The target is a medium-chain acyl-CoA ligase, annotated as ACSF2, mitochondrial-like, from the brittle star Amphiura filiformis; the sequence used here may be a single domain of it. The site spans a helix, neighbouring strands and several loops, and the binder is an antibody Fv.

Target sequence: MMDQAGFLTIKGRKKANILKEGVNLIPAELESVLYKHSKVHAAMVVGLPDERVGEEICACIRVDKTASPTEDEIREFCRGKVHTLLIPKYILFLDEFPTTTTGKFSLMEVTRIAKEKFNVE

Starting design: VH: EVQLVQSGAEVKKPGESLKISCKGSGYTFTNYYISWVRQMPGKGLEWMGFIDPYDSKTNYAPSFQGQVTISADKSISTAYLQWSSLKASDTAMYYCARMKDRGYDTILDSWGQGTLVTVSS VL: DIQMTQSPSSLSASVGDRVTITCRASQSIDDDLAWYQQKPGKAPKLLIYAADSLESGVPSRFSGSGSGTDFTLTISSLQPEDFATYYCQQDGEGPATFGQGTKVEIK

Here is the predicted structure of the unmutated complex.
Amino acid sequence: MMDQAGFLTIKGRKKANILKEGVNLIPAELESVLYKHSKVHAAMVVGLPDERVGEEICACIRVDKTASPTEDEIREFCRGKVHTLLIPKYILFLDEFPTTTTGKFSLMEVTRIAKEKFNVE
Amino acid sequence: EVQLVQSGAEVKKPGESLKISCKGSGYTFTNYYISWVRQMPGKGLEWMGFIDPYDSKTNYAPSFQGQVTISADKSISTAYLQWSSLKASDTAMYYCARMKDRGYDTILDSWGQGTLVTVSS
Amino acid sequence: DIQMTQSPSSLSASVGDRVTITCRASQSIDDDLAWYQQKPGKAPKLLIYAADSLESGVPSRFSGSGSGTDFTLTISSLQPEDFATYYCQQDGEGPATFGQGTKVEIK
Repeated sequence: MMDQAGFLTIKGRKKANILKEGVNLIPAELESVLYKHSKVHAAMVVGLPDERVGEEICACIRVDKTASPTEDEIREFCRGKVHTLLIPKYILFLDEFPTTTTGKFSLMEVTRIAKEKFNVE
Repeated sequence: EVQLVQSGAEVKKPGESLKISCKGSGYTFTNYYISWVRQMPGKGLEWMGFIDPYDSKTNYAPSFQGQVTISADKSISTAYLQWSSLKASDTAMYYCARMKDRGYDTILDSWGQGTLVTVSS
Repeated sequence: DIQMTQSPSSLSASVGDRVTITCRASQSIDDDLAWYQQKPGKAPKLLIYAADSLESGVPSRFSGSGSGTDFTLTISSLQPEDFATYYCQQDGEGPATFGQGTKVEIK
């Protein structure tokens, strides 16, 4: 990945990248957009296995139960702000994200919850 | 502009209690963890722990567990660090800082100006 | 806990010099490493995250490299405002830990 002024200056963590339709997608690009939504209190974007495209996009979103957005509201908010392939097929709303023993969000456990919820794999 | 503004310097005696503050502005306070970092005179940086201001869940570095209390009041966008009984060895500069990846990791992208705490008999 | 060892602990350099600071982790941390600059009496400032990613607003003379256990911060042409102490920080599974610092002084 080349990083020159004005050329793809934002990088996500390498371990979190998602390969969809042969394209290496950076979850942080979608997460950054999601955090701009007034009803989104945290976001973690994970890849879920998909037979057709390799991996699909799941947006895991922490919300306040009393002011939860709809899935369509989230997808529409993202249109035109991220790569079309990053528009999430799956959206998982959570009150709390699972954490590691150090209290950081657990990518592995969020992915496990999303797989169970959407019955994928 | 993201800003973290800390309360002013404190001069205390051993055994006294203390609560110092860190007020965030220029961003959605509840979307980012806040860490506290200690720097003893002439020494390096020590990570103490963080708080998720959304639900007030905390995590402490082992050497600070039980030694300090981290808290937050999200209604006024403020995090706190407090001692129930100060020791002379608590003399240090204390920084609050915002975690860049919104709970993924402990990368600190915005720092308060610091609060000098001096504890002497 | 993962221990971070910086080298050198201090160095003297002139304006215009190329400066290299290294940081070694006690175990592999992949690219989970950040670099901070701290001037006397001031808060630290994030320079580099993810080993080689430049934080917004940081001059391009700063660059980071490395993965695994060995990491390097390079200042390609030292400026008067770069005289400071530099810290690396690992962001692995355990509690975040910092290197002991490298003080860069004017020669």

Binder residues carry the prefix H: (heavy chain) or L: (light chain), while target residues have none. Numbering runs sequentially along each chain and follows no antibody scheme. All structures and effects on binding are computed predictions, not measurements. Each round is compared with the baseline, the best design up to that point.

Round 1 tests H:N31M in CDR-H1, where the asparagine rests against Tyr35 on the target's helix. Next to the baseline, the variant is predicted to bind worse. It cannot be placed reliably on the target, so there are no new contacts to explain the result. The starting design stays as the baseline.

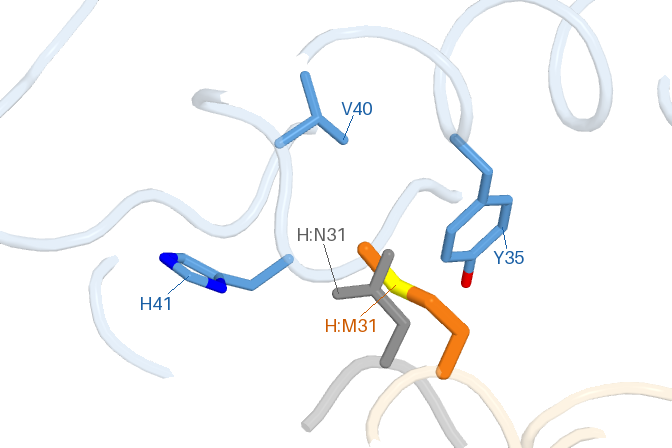
H:N31M near Tyr35, Val40 and His41, with the old side chain in gray, the new one in orange and target residues in blue. Dashes in these pictures mark polar contacts in a single prediction; only those that persist from model to model count as bonds in the text.

Round 2 tests L:S53A in CDR-L2, where the serine only grazes Lys11. The variant's predicted binding is judged about the same as the baseline's. The alanine packs against Lys11, and salt bridges appear from H:Asp101 to Arg13 and from L:Asp52 to Lys14, while H:Tyr104 stops packing on Glu31. The serine hydroxyl seems to matter little, and the mutation is not kept.

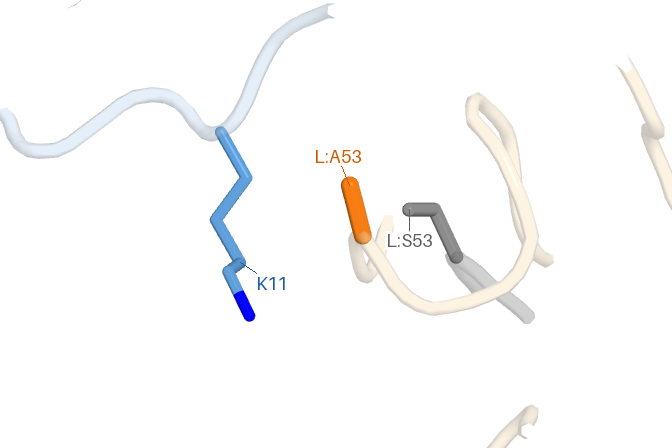
L:S53A beside Lys11.

Round 3 tests H:D52A in CDR-H2, removing an aspartate that forms a salt bridge with Arg62. Benchmarked against the baseline, the variant ranks lower for predicted binding. No dependable binding pose emerges. Alanine cannot pair with the arginine, so the lost charge pair is the likely cause, and the aspartate stays.

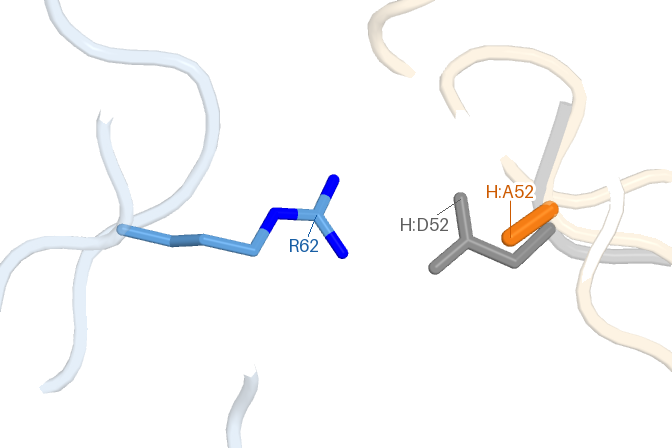
H:D52A beside Arg62.

Round 4 tests H:D101W in CDR-H3, where the aspartate makes only slight contact with Arg13. The change increases the binder's predicted affinity for the target. The tryptophan packs against Ala28 on the helix. Elsewhere, H:Tyr32 meets Tyr35, H:Arg102 meets Phe105 and H:Asn31 hydrogen-bonds to the Val40 backbone, although H:Asn59 loses some contacts and L:Asp91 loses its salt bridge to Lys104. The large ring probably covers helix surface that the short aspartate cannot reach. This variant becomes the baseline.

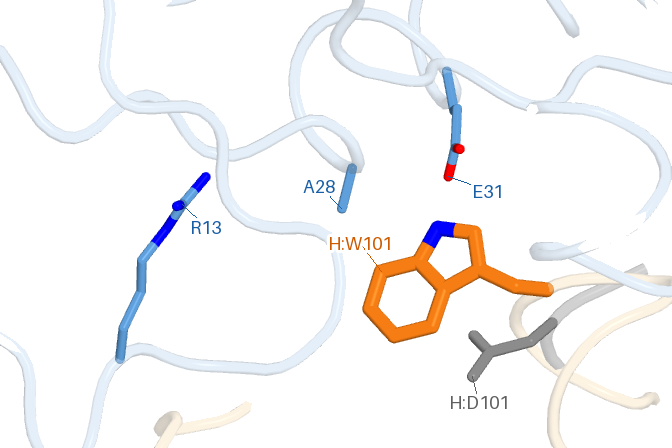
H:D101W with Arg13, Ala28 and Glu31.

Round 5 tests H:N31Y. The asparagine now lies against Tyr35 and His41 and hydrogen-bonds to the Val40 backbone. Compared with the baseline, the variant is expected to bind less well. The tyrosine keeps those contacts and adds hydrogen bonds to the backbone of Tyr35 and His37, but neighbouring H:Tyr32 comes away from Tyr35. That loss may contribute, though the contacts give no clear explanation. The mutation is dropped.

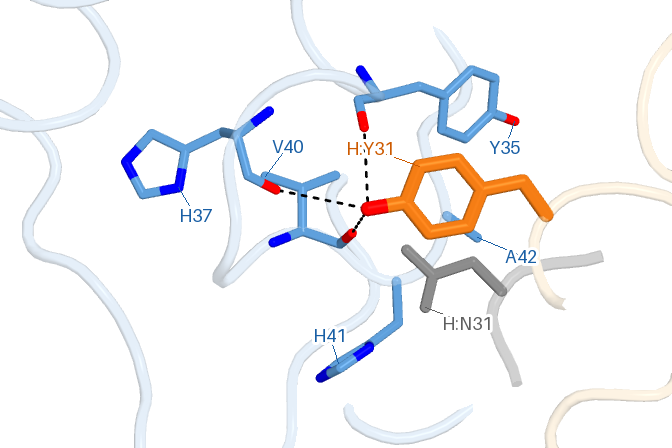
H:N31Y with Tyr35, His37, Val40, His41 and Ala42.

Round 6 tests L:D91R in CDR-L3, where the aspartate's backbone hydrogen-bonds to Lys104. Set against the baseline, the variant's computed binding is judged far worse. Its position on the target is too uncertain to interpret. In the starting design this aspartate pairs with Arg13 and Lys104, so an arginine probably brings positive charge into an already positive patch. The baseline is unchanged.

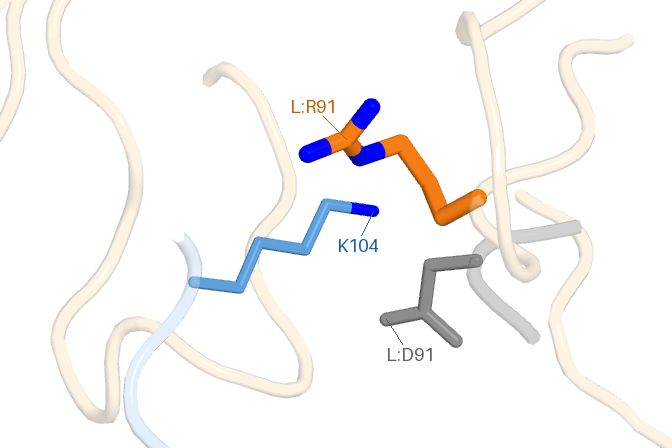
L:D91R beside Lys104.

Round 7 tests H:R102P in CDR-H3. The arginine hydrogen-bonds to the His41 backbone and packs against Phe105, and it also sits close to the like charge of Arg62. The variant ranks above the baseline for predicted binding. The proline packs against Tyr35, H:Trp101 reaches Gly12, and H:Tyr104 and H:Asp105 settle against Arg13. The hydrogen bond from H:Asn31 to Val40 and the contact between H:Tyr32 and Tyr35 are lost. Relief of charge repulsion is a plausible reason for the gain, and proline may also stiffen the loop in a useful shape. The mutation is carried forward.

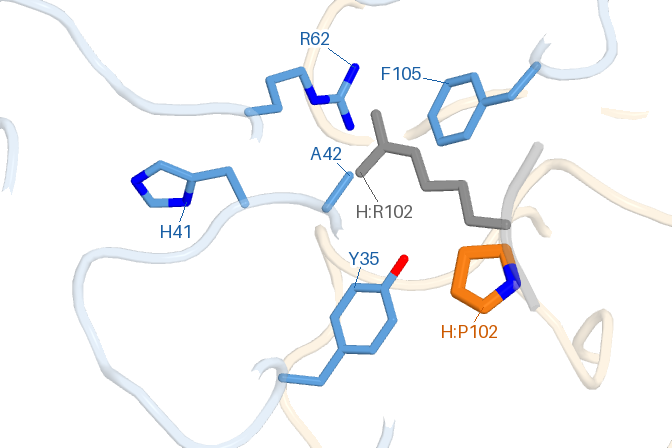
H:R102P with Tyr35, His41, Ala42, Arg62 and Phe105.

Round 8 tests H:Y54R in CDR-H2, where the tyrosine lies against His41 and Arg62. The change sharply decreases the binder's predicted affinity. The modelled complex has no reliable arrangement. Losing the flat aromatic surface probably hurts, and placing a positive charge beside Arg62 may add to the cost. The tyrosine stays.

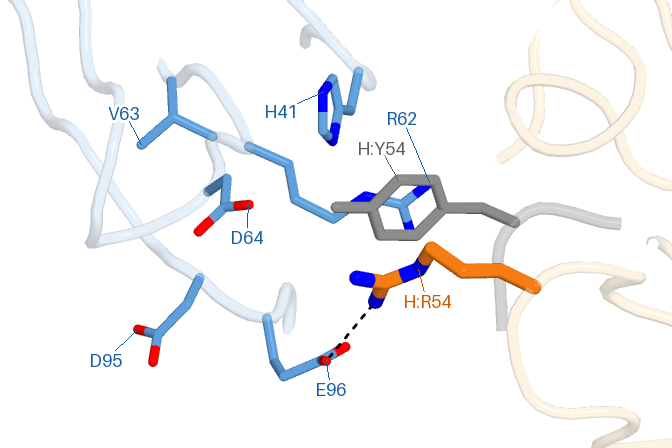
H:Y54R with His41, Arg62, Val63, Asp64, Asp95 and Glu96.

Round 9 tests H:Y33F in CDR-H1. The tyrosine packs against Phe105 and hydrogen-bonds to the backbone of the target's Gly103. Next to the baseline, the variant is predicted to bind better. Phenylalanine keeps the Phe105 contact without the hydrogen bond, while H:Trp101 leaves Gly12 and H:Asp105 loses its packing and salt bridge with Arg13. These losses do not explain an improvement, but one possibility is that burying the hydroxyl costs more than its hydrogen bond returns. This variant becomes the baseline.

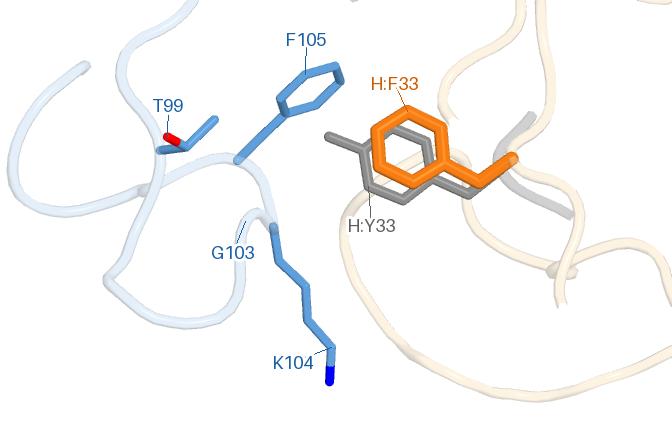
H:Y33F with the target's Thr99, Gly103, Lys104 and Phe105.

Round 10 tests H:N31M on the current baseline, where the asparagine packs against Tyr35 and hydrogen-bonds to its backbone. Scored against that design, the variant's predicted binding is judged worse. The methionine spreads across Tyr35, Val40, His41, Ala42 and Ala43 but cannot make the same side-chain hydrogen bond. In this background the wider packing apparently does not repay that loss, and the mutation is not kept.

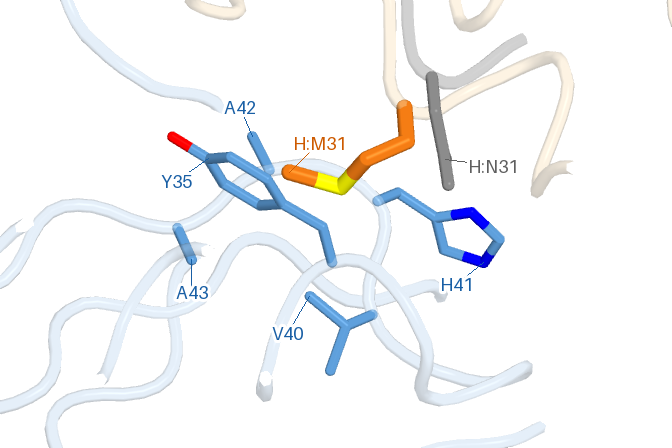
H:N31M with Tyr35, Val40, His41, Ala42 and Ala43.

Round 11 combines H:D52R and H:G103D. The aspartate forms a salt bridge with Arg62, and the glycine, in CDR-H3, makes a backbone-to-backbone hydrogen bond with Phe105. Benchmarked against the baseline, the double variant ranks far lower for predicted binding. No trustworthy pose is found. Arginine at H:52 would turn attraction to Arg62 into repulsion, consistent with round 3, and a side chain at H:103 could crowd the close backbone approach. The two effects cannot be separated, and both mutations are dropped.

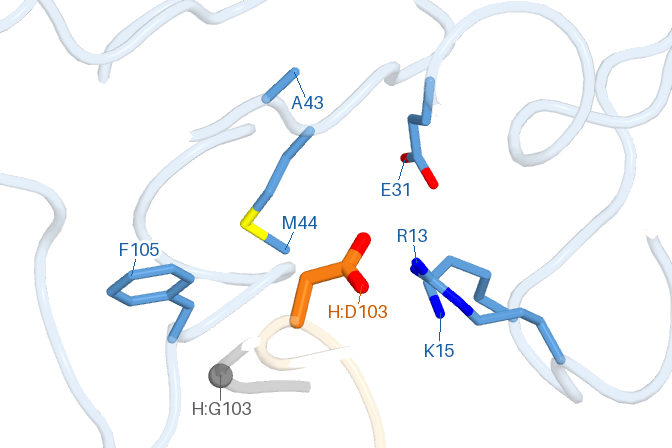
H:G103D, with the variant laid onto the earlier design's pose, among Arg13, Lys15, Glu31, Ala43, Met44 and Phe105.

Round 12 combines H:N31M and H:M99E. The asparagine again packs on Tyr35 and bonds to its backbone, while H:Met99 in CDR-H3 has no persistent target contact. Together, the changes increase the binder's predicted affinity. H:Met31 covers Tyr35, Val40, His41 and Ala42, and H:Glu99 likewise makes no lasting contact. H:Tyr32 returns to Tyr35, and hydrogen bonds form from H:Thr30 to His41 and from H:Tyr54 to the Val63 backbone. The salt bridges from H:Lys57 to Glu96 and from L:Asp91 to Lys104 are lost.

Since H:N31M alone fares worse on the same baseline, H:M99E makes the difference here, perhaps by altering loop shape or overall charge. It is never tested alone, so whether it needs the methionine is unknown. Both mutations are carried forward.

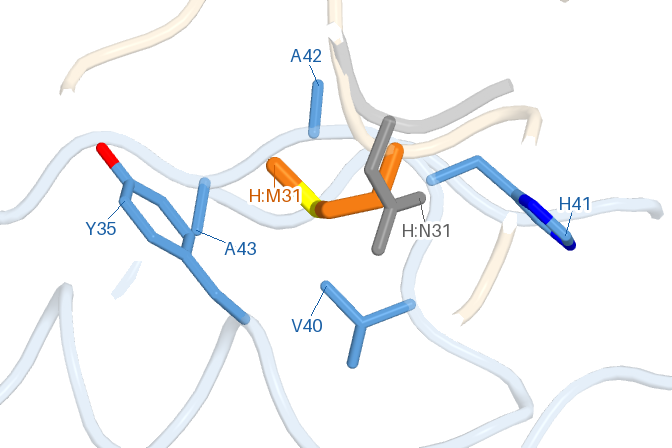
H:N31M in the double variant, with Tyr35, Val40, His41, Ala42 and Ala43.

Round 13 tests H:Y54E. The tyrosine packs against His41 and Arg62 and now also hydrogen-bonds to the Val63 backbone. Relative to the baseline, the variant is expected to bind far worse. The glutamate touches and hydrogen-bonds to His41 but forms no salt bridge with Arg62. H:Thr30 loses His41, H:Met31 loses Ala42 and H:Tyr32 loses Tyr35, while H:Phe33 and H:Asp105 gain contacts with Lys104 and H:Asp105 pairs with Arg13. With both charges faring badly here, the aromatic ring is probably what matters, and the tyrosine is retained.

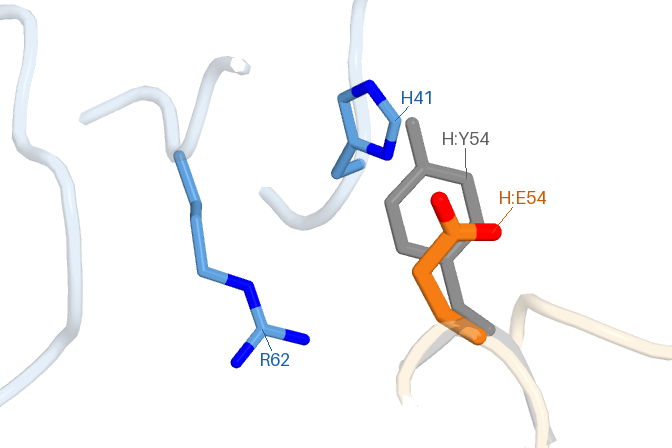
H:Y54E beside His41 and Arg62, with the old binder laid onto the new pose.

Round 14 tests H:F33L, replacing the ring that packs against Phe105. Weighed against the baseline, the variant's computed binding is judged far worse. The leucine loses Phe105 and merely brushes Lys104. H:Tyr32 and H:Trp101 both come off Tyr35, although H:Lys57 regains its salt bridge to Glu96. Tyrosine and phenylalanine each reach Phe105, which suggests that this position needs a ring's length and flat face as well as hydrophobicity. The mutation is dropped.

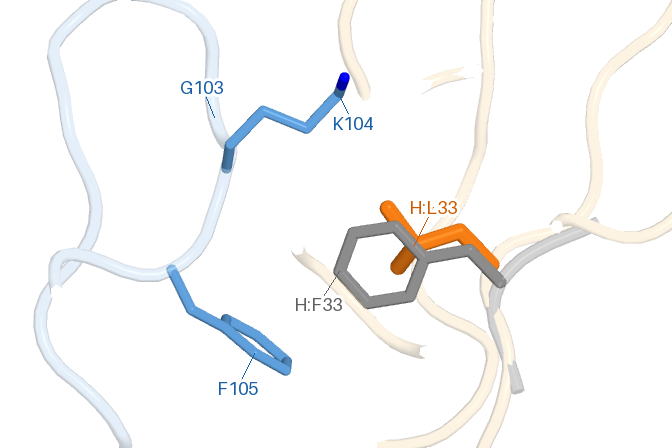
H:F33L with the target's Gly103, Lys104 and Phe105.

The best design overall is the round 12 variant, carrying H:N31M, H:Y33F, H:M99E, H:D101W and H:R102P. It is predicted to bind far better than the starting design, and its interface is modelled with confidence.

Final design: VH: EVQLVQSGAEVKKPGESLKISCKGSGYTFTMYFISWVRQMPGKGLEWMGFIDPYDSKTNYAPSFQGQVTISADKSISTAYLQWSSLKASDTAMYYCAREKWPGYDTILDSWGQGTLVTVSS VL: DIQMTQSPSSLSASVGDRVTITCRASQSIDDDLAWYQQKPGKAPKLLIYAADSLESGVPSRFSGSGSGTDFTLTISSLQPEDFATYYCQQDGEGPATFGQGTKVEIK

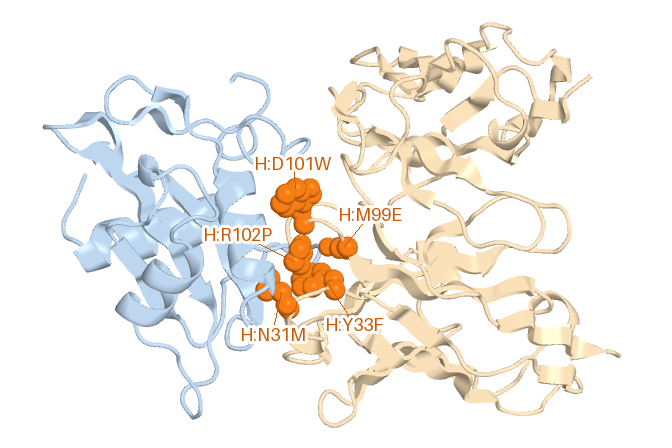
The whole final complex, with the target in pale blue, the binder in pale orange and side chains that differ from the start as orange spheres.

For this target, the predictions favor an interface carried by the heavy chain, with rings at the key positions. These are phenylalanine at H:33 against Phe105, tyrosine at H:54 against His41 and Arg62, tryptophan at H:101 across Arg13, Ala28, Ser32 and Tyr35, and proline at H:102 against Tyr35. They also favor aspartate at H:52 paired with Arg62, and methionine at H:31 only in combination with glutamate at H:99. H:Asp55 on Arg62, the H:Gly103 backbone on Phe105 and H:Tyr104 on Ile10, Arg13, Glu31 and Met44 support the modelled interface, though none is tested alone.

The predictions argue against positive charge near Arg62 or at L:91, a charged side chain at H:54, leucine at H:33 and tyrosine at H:31. Extra contacts alone are a poor guide, since at H:31 they accompany worse predicted binding as well as better.